A helical minibinder against a DUF3140 protein

The surface covered in this study belongs to a DUF3140 domain-containing protein from Micromonosporaceae. It is formed mainly by the N-terminal helix and a helix much later in the chain, and it mixes charged side chains with small nonpolar patches.

Target, possibly one domain of the protein: MARTTTEVDVLWQEFHTMVNMTSAQLRDWLAANPTVRGQEAPGVAREEPEGDLESMGWRVVSILGKRKTDLTTDDKQLMELVIGILQDRLANRPQAGQPADDDWRREVMLLGHDPLRAS

Starting binder, 78 residues: DDEEIEEIEEAIEQVKQEIEELKRRFIRAAIKLEEAARQGPGSPSYNRARYEYNKARRKFRRALLILKFLLKKKKKLQ

Co-folded model of the target and the binder:
């Protein structure tokens, strides 16, 4: 029990280190920046095993509004996935000014990471 | 109480053992990433090695944080 409770505390802290937007900020951003349907899929085909980033972003909005004690097993699994995706994207940012950098910025924003708030 | 402290101490010993294995995996993944870098960014072998490196790093750092939190919990109960 002590270890399980501690693992949740650590997961929560890691999640909020990576996800630096509030629930309201992410919700407002997602509503203002919907995916353009059917015309332009992201060029990064391999990210799809981790699911639709936009739908994951809406689930992040839900998680950010919860108390730590109310997290479900599914919530924790999503938090793990989001942390992993964000760590990978942040370590591998495309060169500024490239179209891929625009895609990169959208991808991290979809999951609640605003690169202008982090160094 | 005494039961809670004993549970925390058991968890500390478990995670210390896991940290040693996670450290070895992290170092091994870092070496493999360096080797794969010779094939250039974007290659399949580099992308795979990068994924494994990030995963191993995250697991190792998380275990260190778990140990830190367990030690803080033990101190508060003493």
């Amino acid at each position: 029990m002590a270890r399980t409770t501690t693992e949740v505390d650590v997961l929560w802290q890691e999640f909020h280190t990576m996800v630096n937007m509030t629930s309201a900020q992410l919700r407002d951003w997602l509503a203002a920046n919907p995916t353009v349907r059917g015309q332009e899929a992201p060029g990064v085909a391999r990210e799809e095993p981790e699911g639709d980033l936009e739908s994951m972003g809406w689930r992040v909005v839900s998680i950010l509004g919860k108390r730590k004690t109310d997290l479900t097993t599914d919530d924790k699994q999503l938090m793990e996935l989001v942390i992993g995706i964000l760590q990978d994207r942040l370590a591998n940012r495309p060169q500024a000014g490239q179209p891929a950098d625009d895609d990169w910025r959208r991808e991290v924003m979809l999951l609640g990471h605003d690169p202008l708030r982090a160094s | 109480d005494d039961e809670e402290i004993e549970e925390i101490e058991e968890a500390i010993e478990q995670v210390k053992q896991e940290i040693e294995e996670l450290k070895r995996r992290f170092i091994r993944a870092a070496i493999k990433l360096e080797e794969a870098a010779r094939q250039g960014p974007g290659s399949p072998s580099y992308n795979r090695a990068r994924y494994e490196y990030n995963k191993a790093r995250r697991k190792f750092r998380r275990a260190l944080l778990i140990l830190k939190f367990l030690l803080k919990k033990k101190k508060k109960l003493q």

Every structure and every statement about binding here comes from prediction, not measurement. The binder's first helix meets the target's N-terminus, while its second runs across both target helices. All changes are in the binder, and each variant is built from the current lead, initially the starting design.

L70M + K73D alters the second helix, where L70 rests on target T6 and K73 both hydrogen bonds to T6 and forms a salt bridge with target D9. Predicted binding drops. The variant cannot be placed reliably on the target. An aspartate facing D9 would trade attraction for repulsion, although the methionine may also contribute.

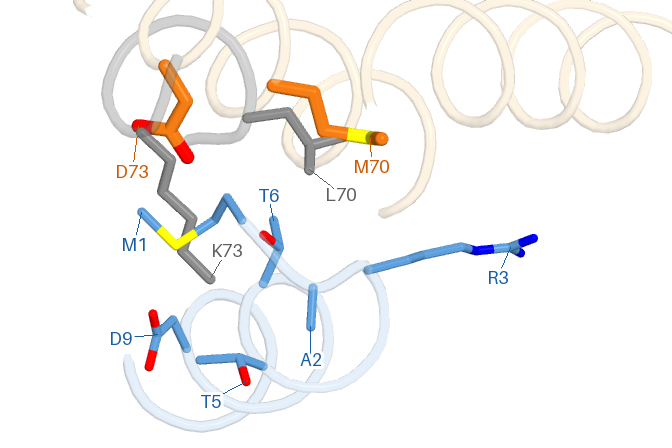
Binder changes L70M + K73D near target T6 and D9, with old side chains gray, new ones orange and target residues blue. Only one of the repeated predictions is pictured each time, with dashes for its possible hydrogen bonds; the text follows the consensus of the predictions, so the two can differ.

L65R + F69L replaces a leucine lying against target V10 and E14 and a phenylalanine spanning target T6, D9, V10 and Q13. The variant is predicted to be the weaker binder. Its position is uncertain, but both changes plausibly reduce the nonpolar cover over V10.

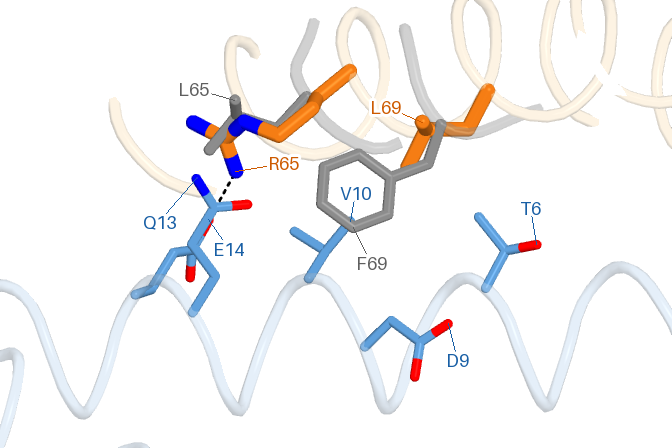
Binder changes L65R + F69L beside target T6, V10 and E14.

N54F + K73R changes the asparagine that hydrogen bonds to target D88 and the lysine that holds target T6 and D9. The computed verdict is neutral, and the lead is retained. F54 touches target A91, while R73 keeps a hydrogen bond to T6 and reaches the backbone of target A2. The new contacts may offset the lost links to D88 and D9.

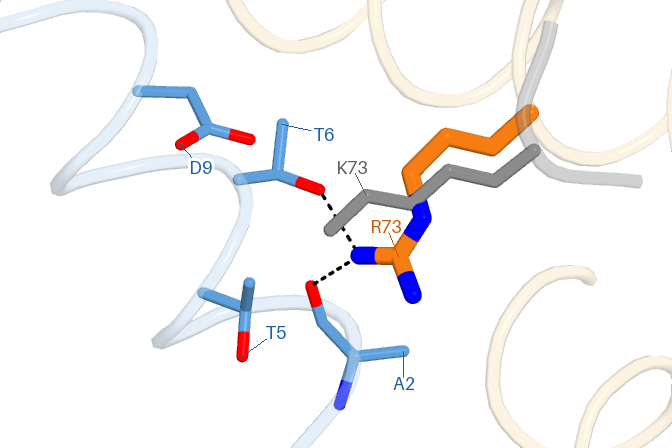
Binder change K73R with target A2, T6 and D9.

R58I + L65Q alters an arginine that grazes target I83, G84 and Q87, along with the leucine over target V10 and E14. The pair shifts predicted binding unfavorably. No dependable arrangement emerges. A polar amide may suit V10 poorly, and isoleucine lacks arginine's reach, but the effects cannot be separated.

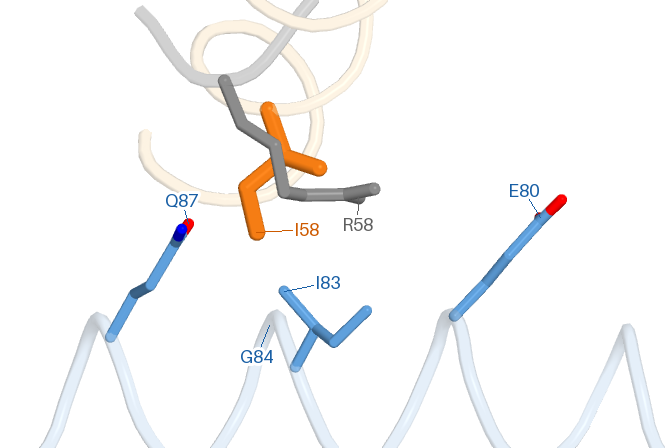
Binder change R58I near target I83, G84 and Q87.

L65K changes only the leucine against target V10 and E14. Binding is predicted to fall, and the model again fails to settle on a complex. Although lysine could in principle pair with E14, this position seems to need a nonpolar side chain, which also fits the arginine and glutamine variants.

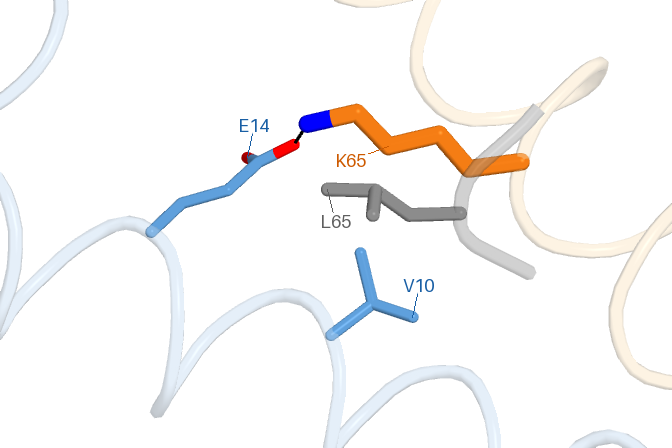
Binder change L65K beside target V10 and E14.

In E7Q + K72Q, the binder's E7 touches target M1 and A2 and hydrogen bonds to the M1 backbone, whereas K72 has no lasting contact. The variant is predicted to be neither stronger nor weaker, and is not kept. Neither glutamine holds the target. Binder R62 gains contacts with target L11 and the backbone of target E7, while binder R50 loses its hydrogen bond to target N92. The glutamate's grip on the N-terminus appears dispensable.

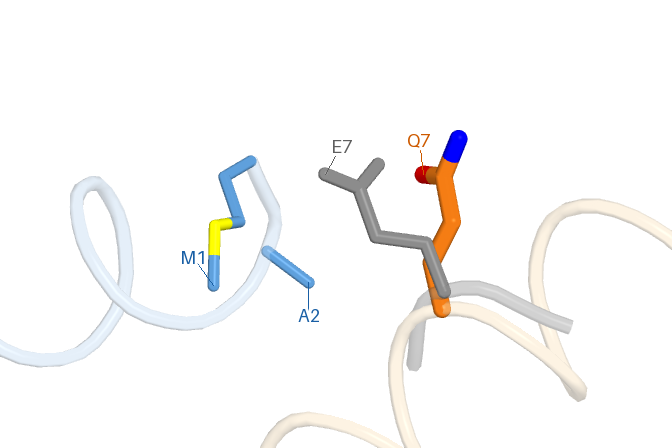
Binder change E7Q near target M1 and A2.

R62H + K73L replaces the arginine that forms salt bridges with target E14 and E80, and the lysine at target T6 and D9. The prediction is a loss, with no trustworthy placement. Histidine is shorter and mostly uncharged, and leucine's side chain cannot hydrogen bond, so both polar attachments probably suffer.

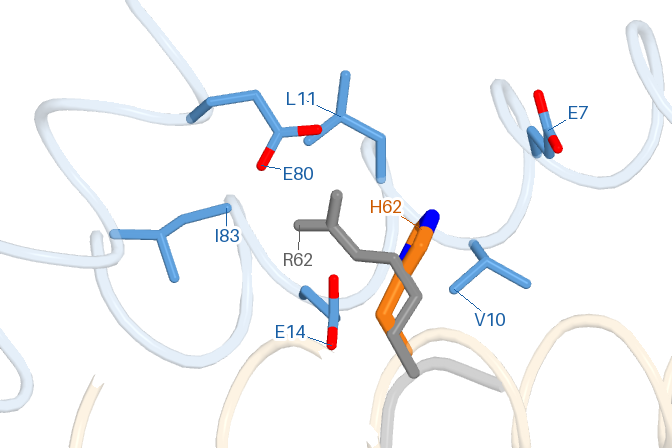
Binder change R62H near target E14 and E80, with the variant overlaid on the earlier design's pose.

A63S + F69L combines an alanine that has no regular target contact with the phenylalanine over target T6, D9, V10 and Q13. The pair shifts predicted binding favorably and becomes the current lead. S63 remains out of contact, and L69 touches only T6. Elsewhere, binder Y51 settles against target G84, and binder R58 lies on target I83 and hydrogen bonds to Q87, while some packing on target A2, V10 and E14 is lost. The binder may be seating itself closer to the later helix, though neither change can be credited alone. In hindsight, L65R is the likelier burden in the earlier variant containing F69L.

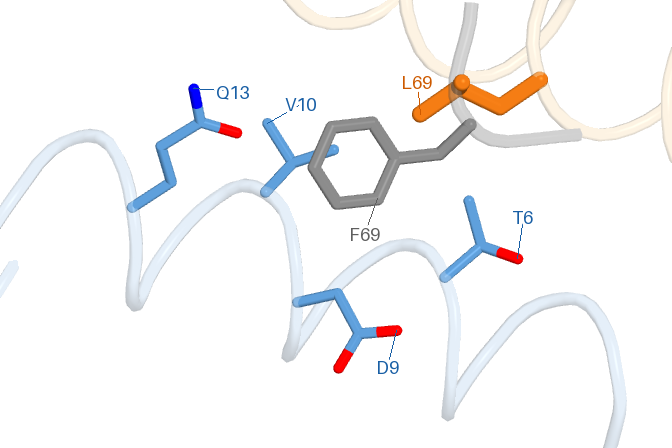
Binder change F69L with target T6, D9, V10 and Q13.

E7H + Y51Q alters the binder glutamate touching target M1 and the tyrosine lying on target G84 and D88. Predicted binding drops sharply, and the complex is left unresolved. Since position 7 tolerated glutamine earlier, suspicion falls on the loss of the ring. Glycine has no side chain, so it leaves a flat patch that an aromatic group can cover.

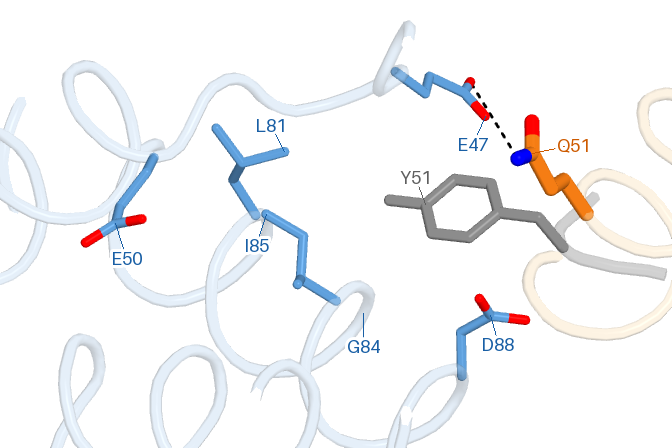
Binder change Y51Q beside target G84, I85 and D88.

E18P + R50Q changes two salt-bridging residues, E18 paired with target R3 and R50 with target D88. The variant is expected to bind far more weakly. No reliable structure of the pair is obtained. Both charges are gone, and proline may also distort the first helix.

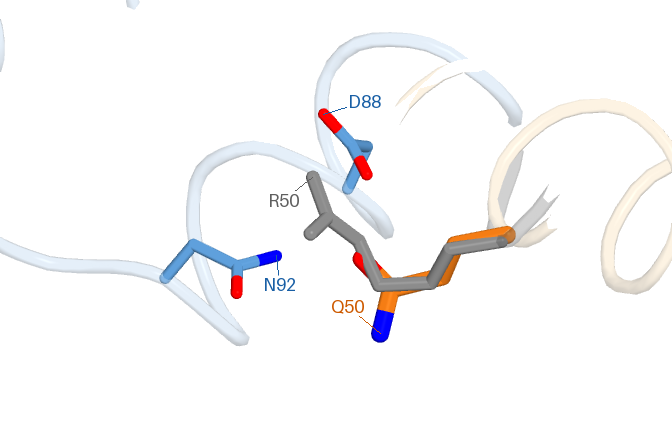
Binder change R50Q near target D88 and N92, superposed on the earlier design's pose.

R62Y + K73Q replaces the arginine that lies on target V10 and bridges E14 and E80, and the lysine hydrogen bonded to target T6. The computed result is a large loss, without a credible docking. Tyrosine cannot balance two carboxylates, a likely cost here as with histidine, although position 73 changes in both variants.

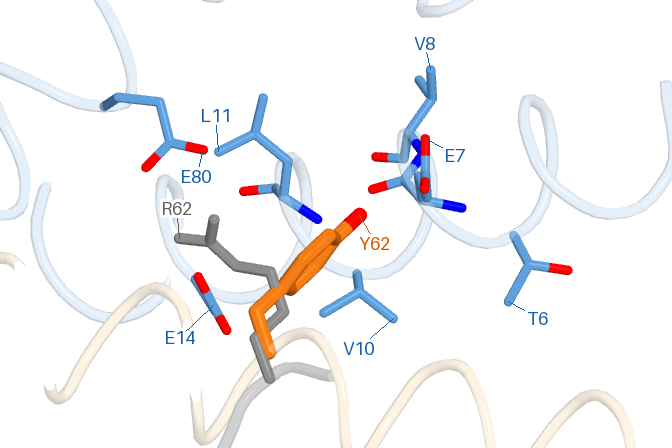
Binder change R62Y near target V10, E14 and E80, shown on the earlier design's pose.

R48H changes a second-helix residue with no persistent target contact. It moves predicted binding in the unfavorable direction. The histidine makes no stable contact either, so the contacts do not explain the result.

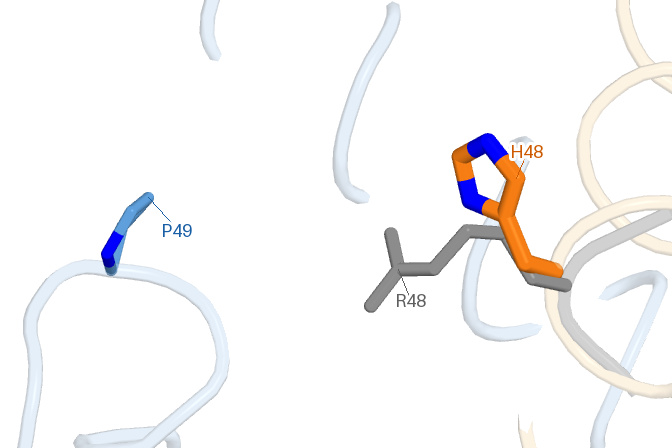
Binder change R48H with target P49.

R50K + Y51N alters the salt bridge to target D88 and the neighboring ring over G84 and D88. Modelled binding falls steeply, and the binder's location becomes unclear. Lysine preserves the charge, so a second small polar replacement for the ring is suspect, though arginine's shape may matter too.

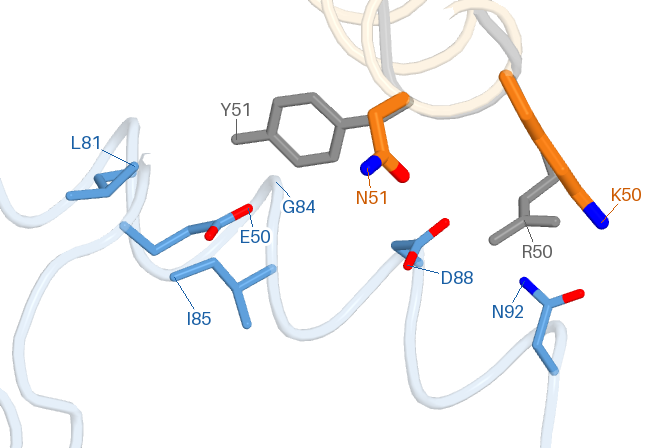
Binder changes R50K + Y51N near target G84 and D88, laid over the earlier design's pose.

N54D changes an asparagine that now only brushes target Q87. The variant is predicted to be much the weaker binder, with no well-defined complex. Aspartate is nearly the same size, so repulsion from nearby target D88 is the likely cause. That fits the earlier tolerance of uncharged phenylalanine here.

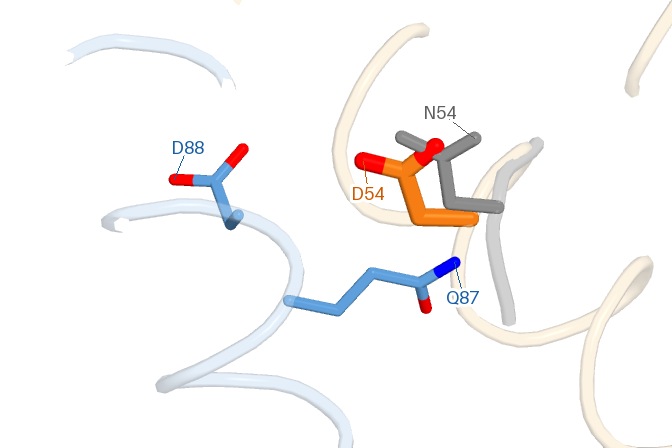
Binder change N54D near target Q87 and D88, placed on the earlier design's pose.

Y51F + K59Y removes the hydroxyl from the ring over target G84 and D88 and replaces a lysine that has no consistent contact. The prediction is a gain, and this variant becomes the current lead. F51 adds target I85 to its contacts, Y59 lightly touches target E80, and binder L70 reaches target A2. A wholly nonpolar ring may fit better beside I85, but the tyrosine could share the credit.

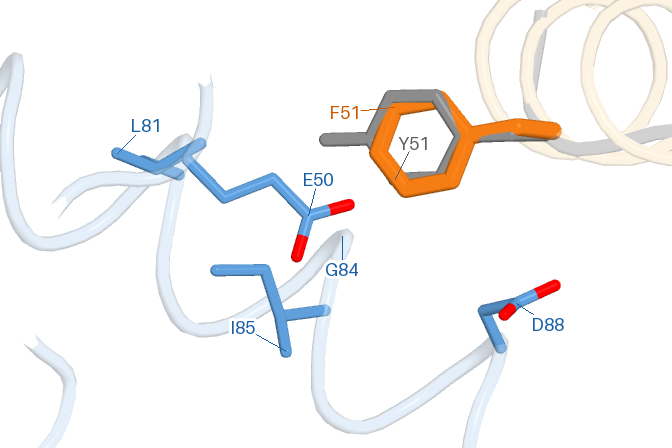
Binder change Y51F with target G84, I85 and D88.

Q14D + I66Y replaces a glutamine hydrogen bonded to target R3 and an isoleucine resting on target T6 and E7. The pair shifts predicted binding strongly for the worse. The model offers no secure placement. Tyrosine may be too bulky between the helices, and aspartate may be too short for R3 despite its complementary charge.

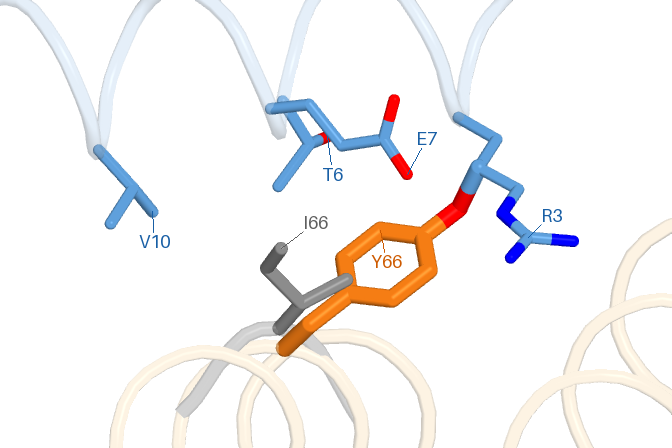
Binder change I66Y beside target R3, T6, E7 and V10.

A11D changes a first-helix alanine that lies against target R3. Predicted binding rises, and the change is carried forward. D11 still contacts R3, without a modelled salt bridge. General attraction between the carboxylate and the arginine is a plausible explanation.

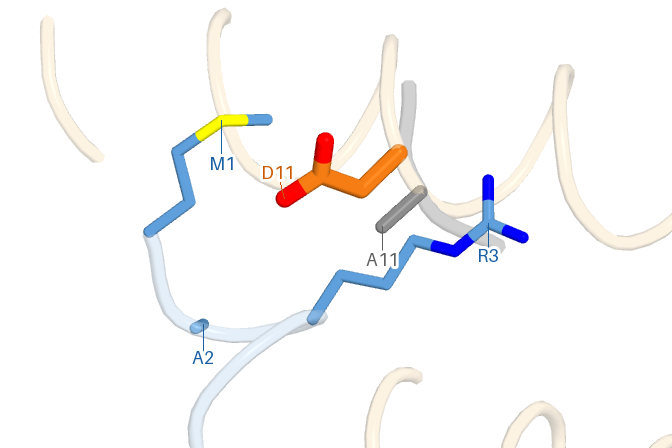
Binder change A11D near target M1, A2 and R3.

E18K + R48K reverses the charge paired with target R3 and swaps an arginine that stays out of contact. The variant is predicted to bind more weakly. Neither lysine engages the target. Losing the salt bridge is the apparent cost, although R48H shows that position 48 can matter too.

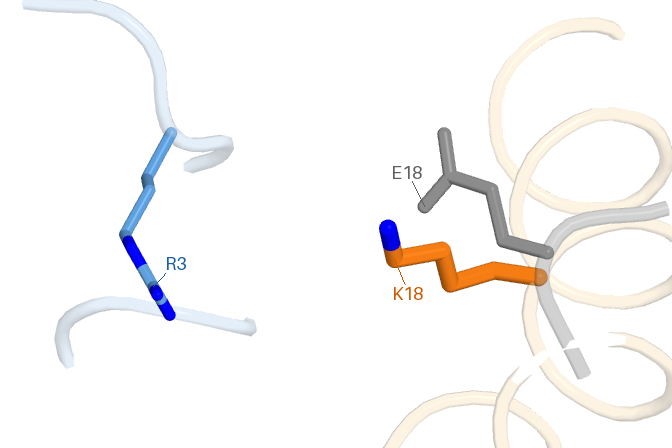
Binder change E18K beside target R3.

E18H + Y59N replaces the same glutamate and the tyrosine, which now rests on target E80. The computed verdict is a heavy loss. H18 touches target M1 instead of pairing with R3, and N59 only skims E80. Binder V15, I66 and L70 also lose their contacts with target R3, T6 and A2, respectively, suggesting that the hold on the N-terminus loosens.

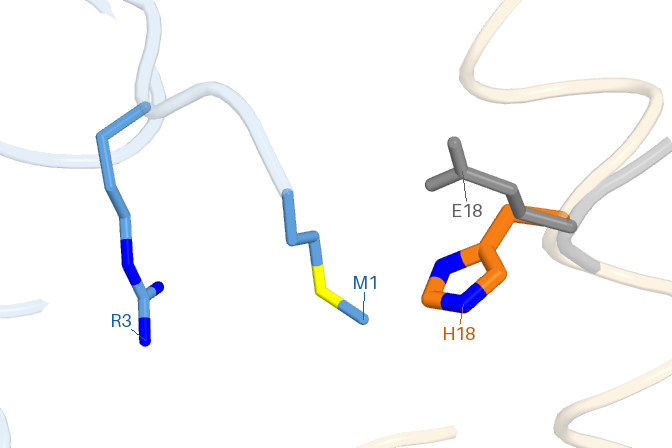
Binder change E18H with target M1 and R3.

The best design overall carries A11D + Y51F + K59Y + A63S + F69L. Its interface is modelled with confidence, and it is predicted to bind far better than the starting design.

Final binder: DDEEIEEIEEDIEQVKQEIEELKRRFIRAAIKLEEAARQGPGSPSYNRARFEYNKARRYFRRSLLILKLLLKKKKKLQ

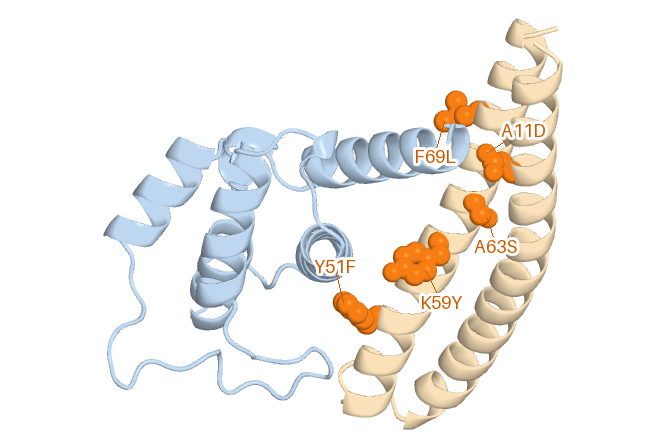
The final complex, with the target pale blue, the binder pale orange and side chains that differ from the start as orange spheres.

The predictions favor a binder that surrounds target R3 with acidic residues at 11 and 18, alongside Q14 and V15. Along the target's first helix, they favor moderately sized nonpolar side chains at binder positions 65, 66, 69 and 70, and a long basic residue at 73 that can hydrogen bond to target T6. Binder R62 pairs with target E14 and E80, linking the two helices. On the later helix, the favored arrangement has a phenylalanine at 51 over target G84 and I85, with binder R50 at D88, R58 at I83 and Q87, and Y59 at E80.

The clearest things to avoid, each predicted from a single change, are a negative charge at binder position 54, lysine at 65 and, for no evident reason, histidine at 48. Paired changes also argue, less directly, against removing the ring at 51, the charges at 18 and 62, or the compact side chain at 66.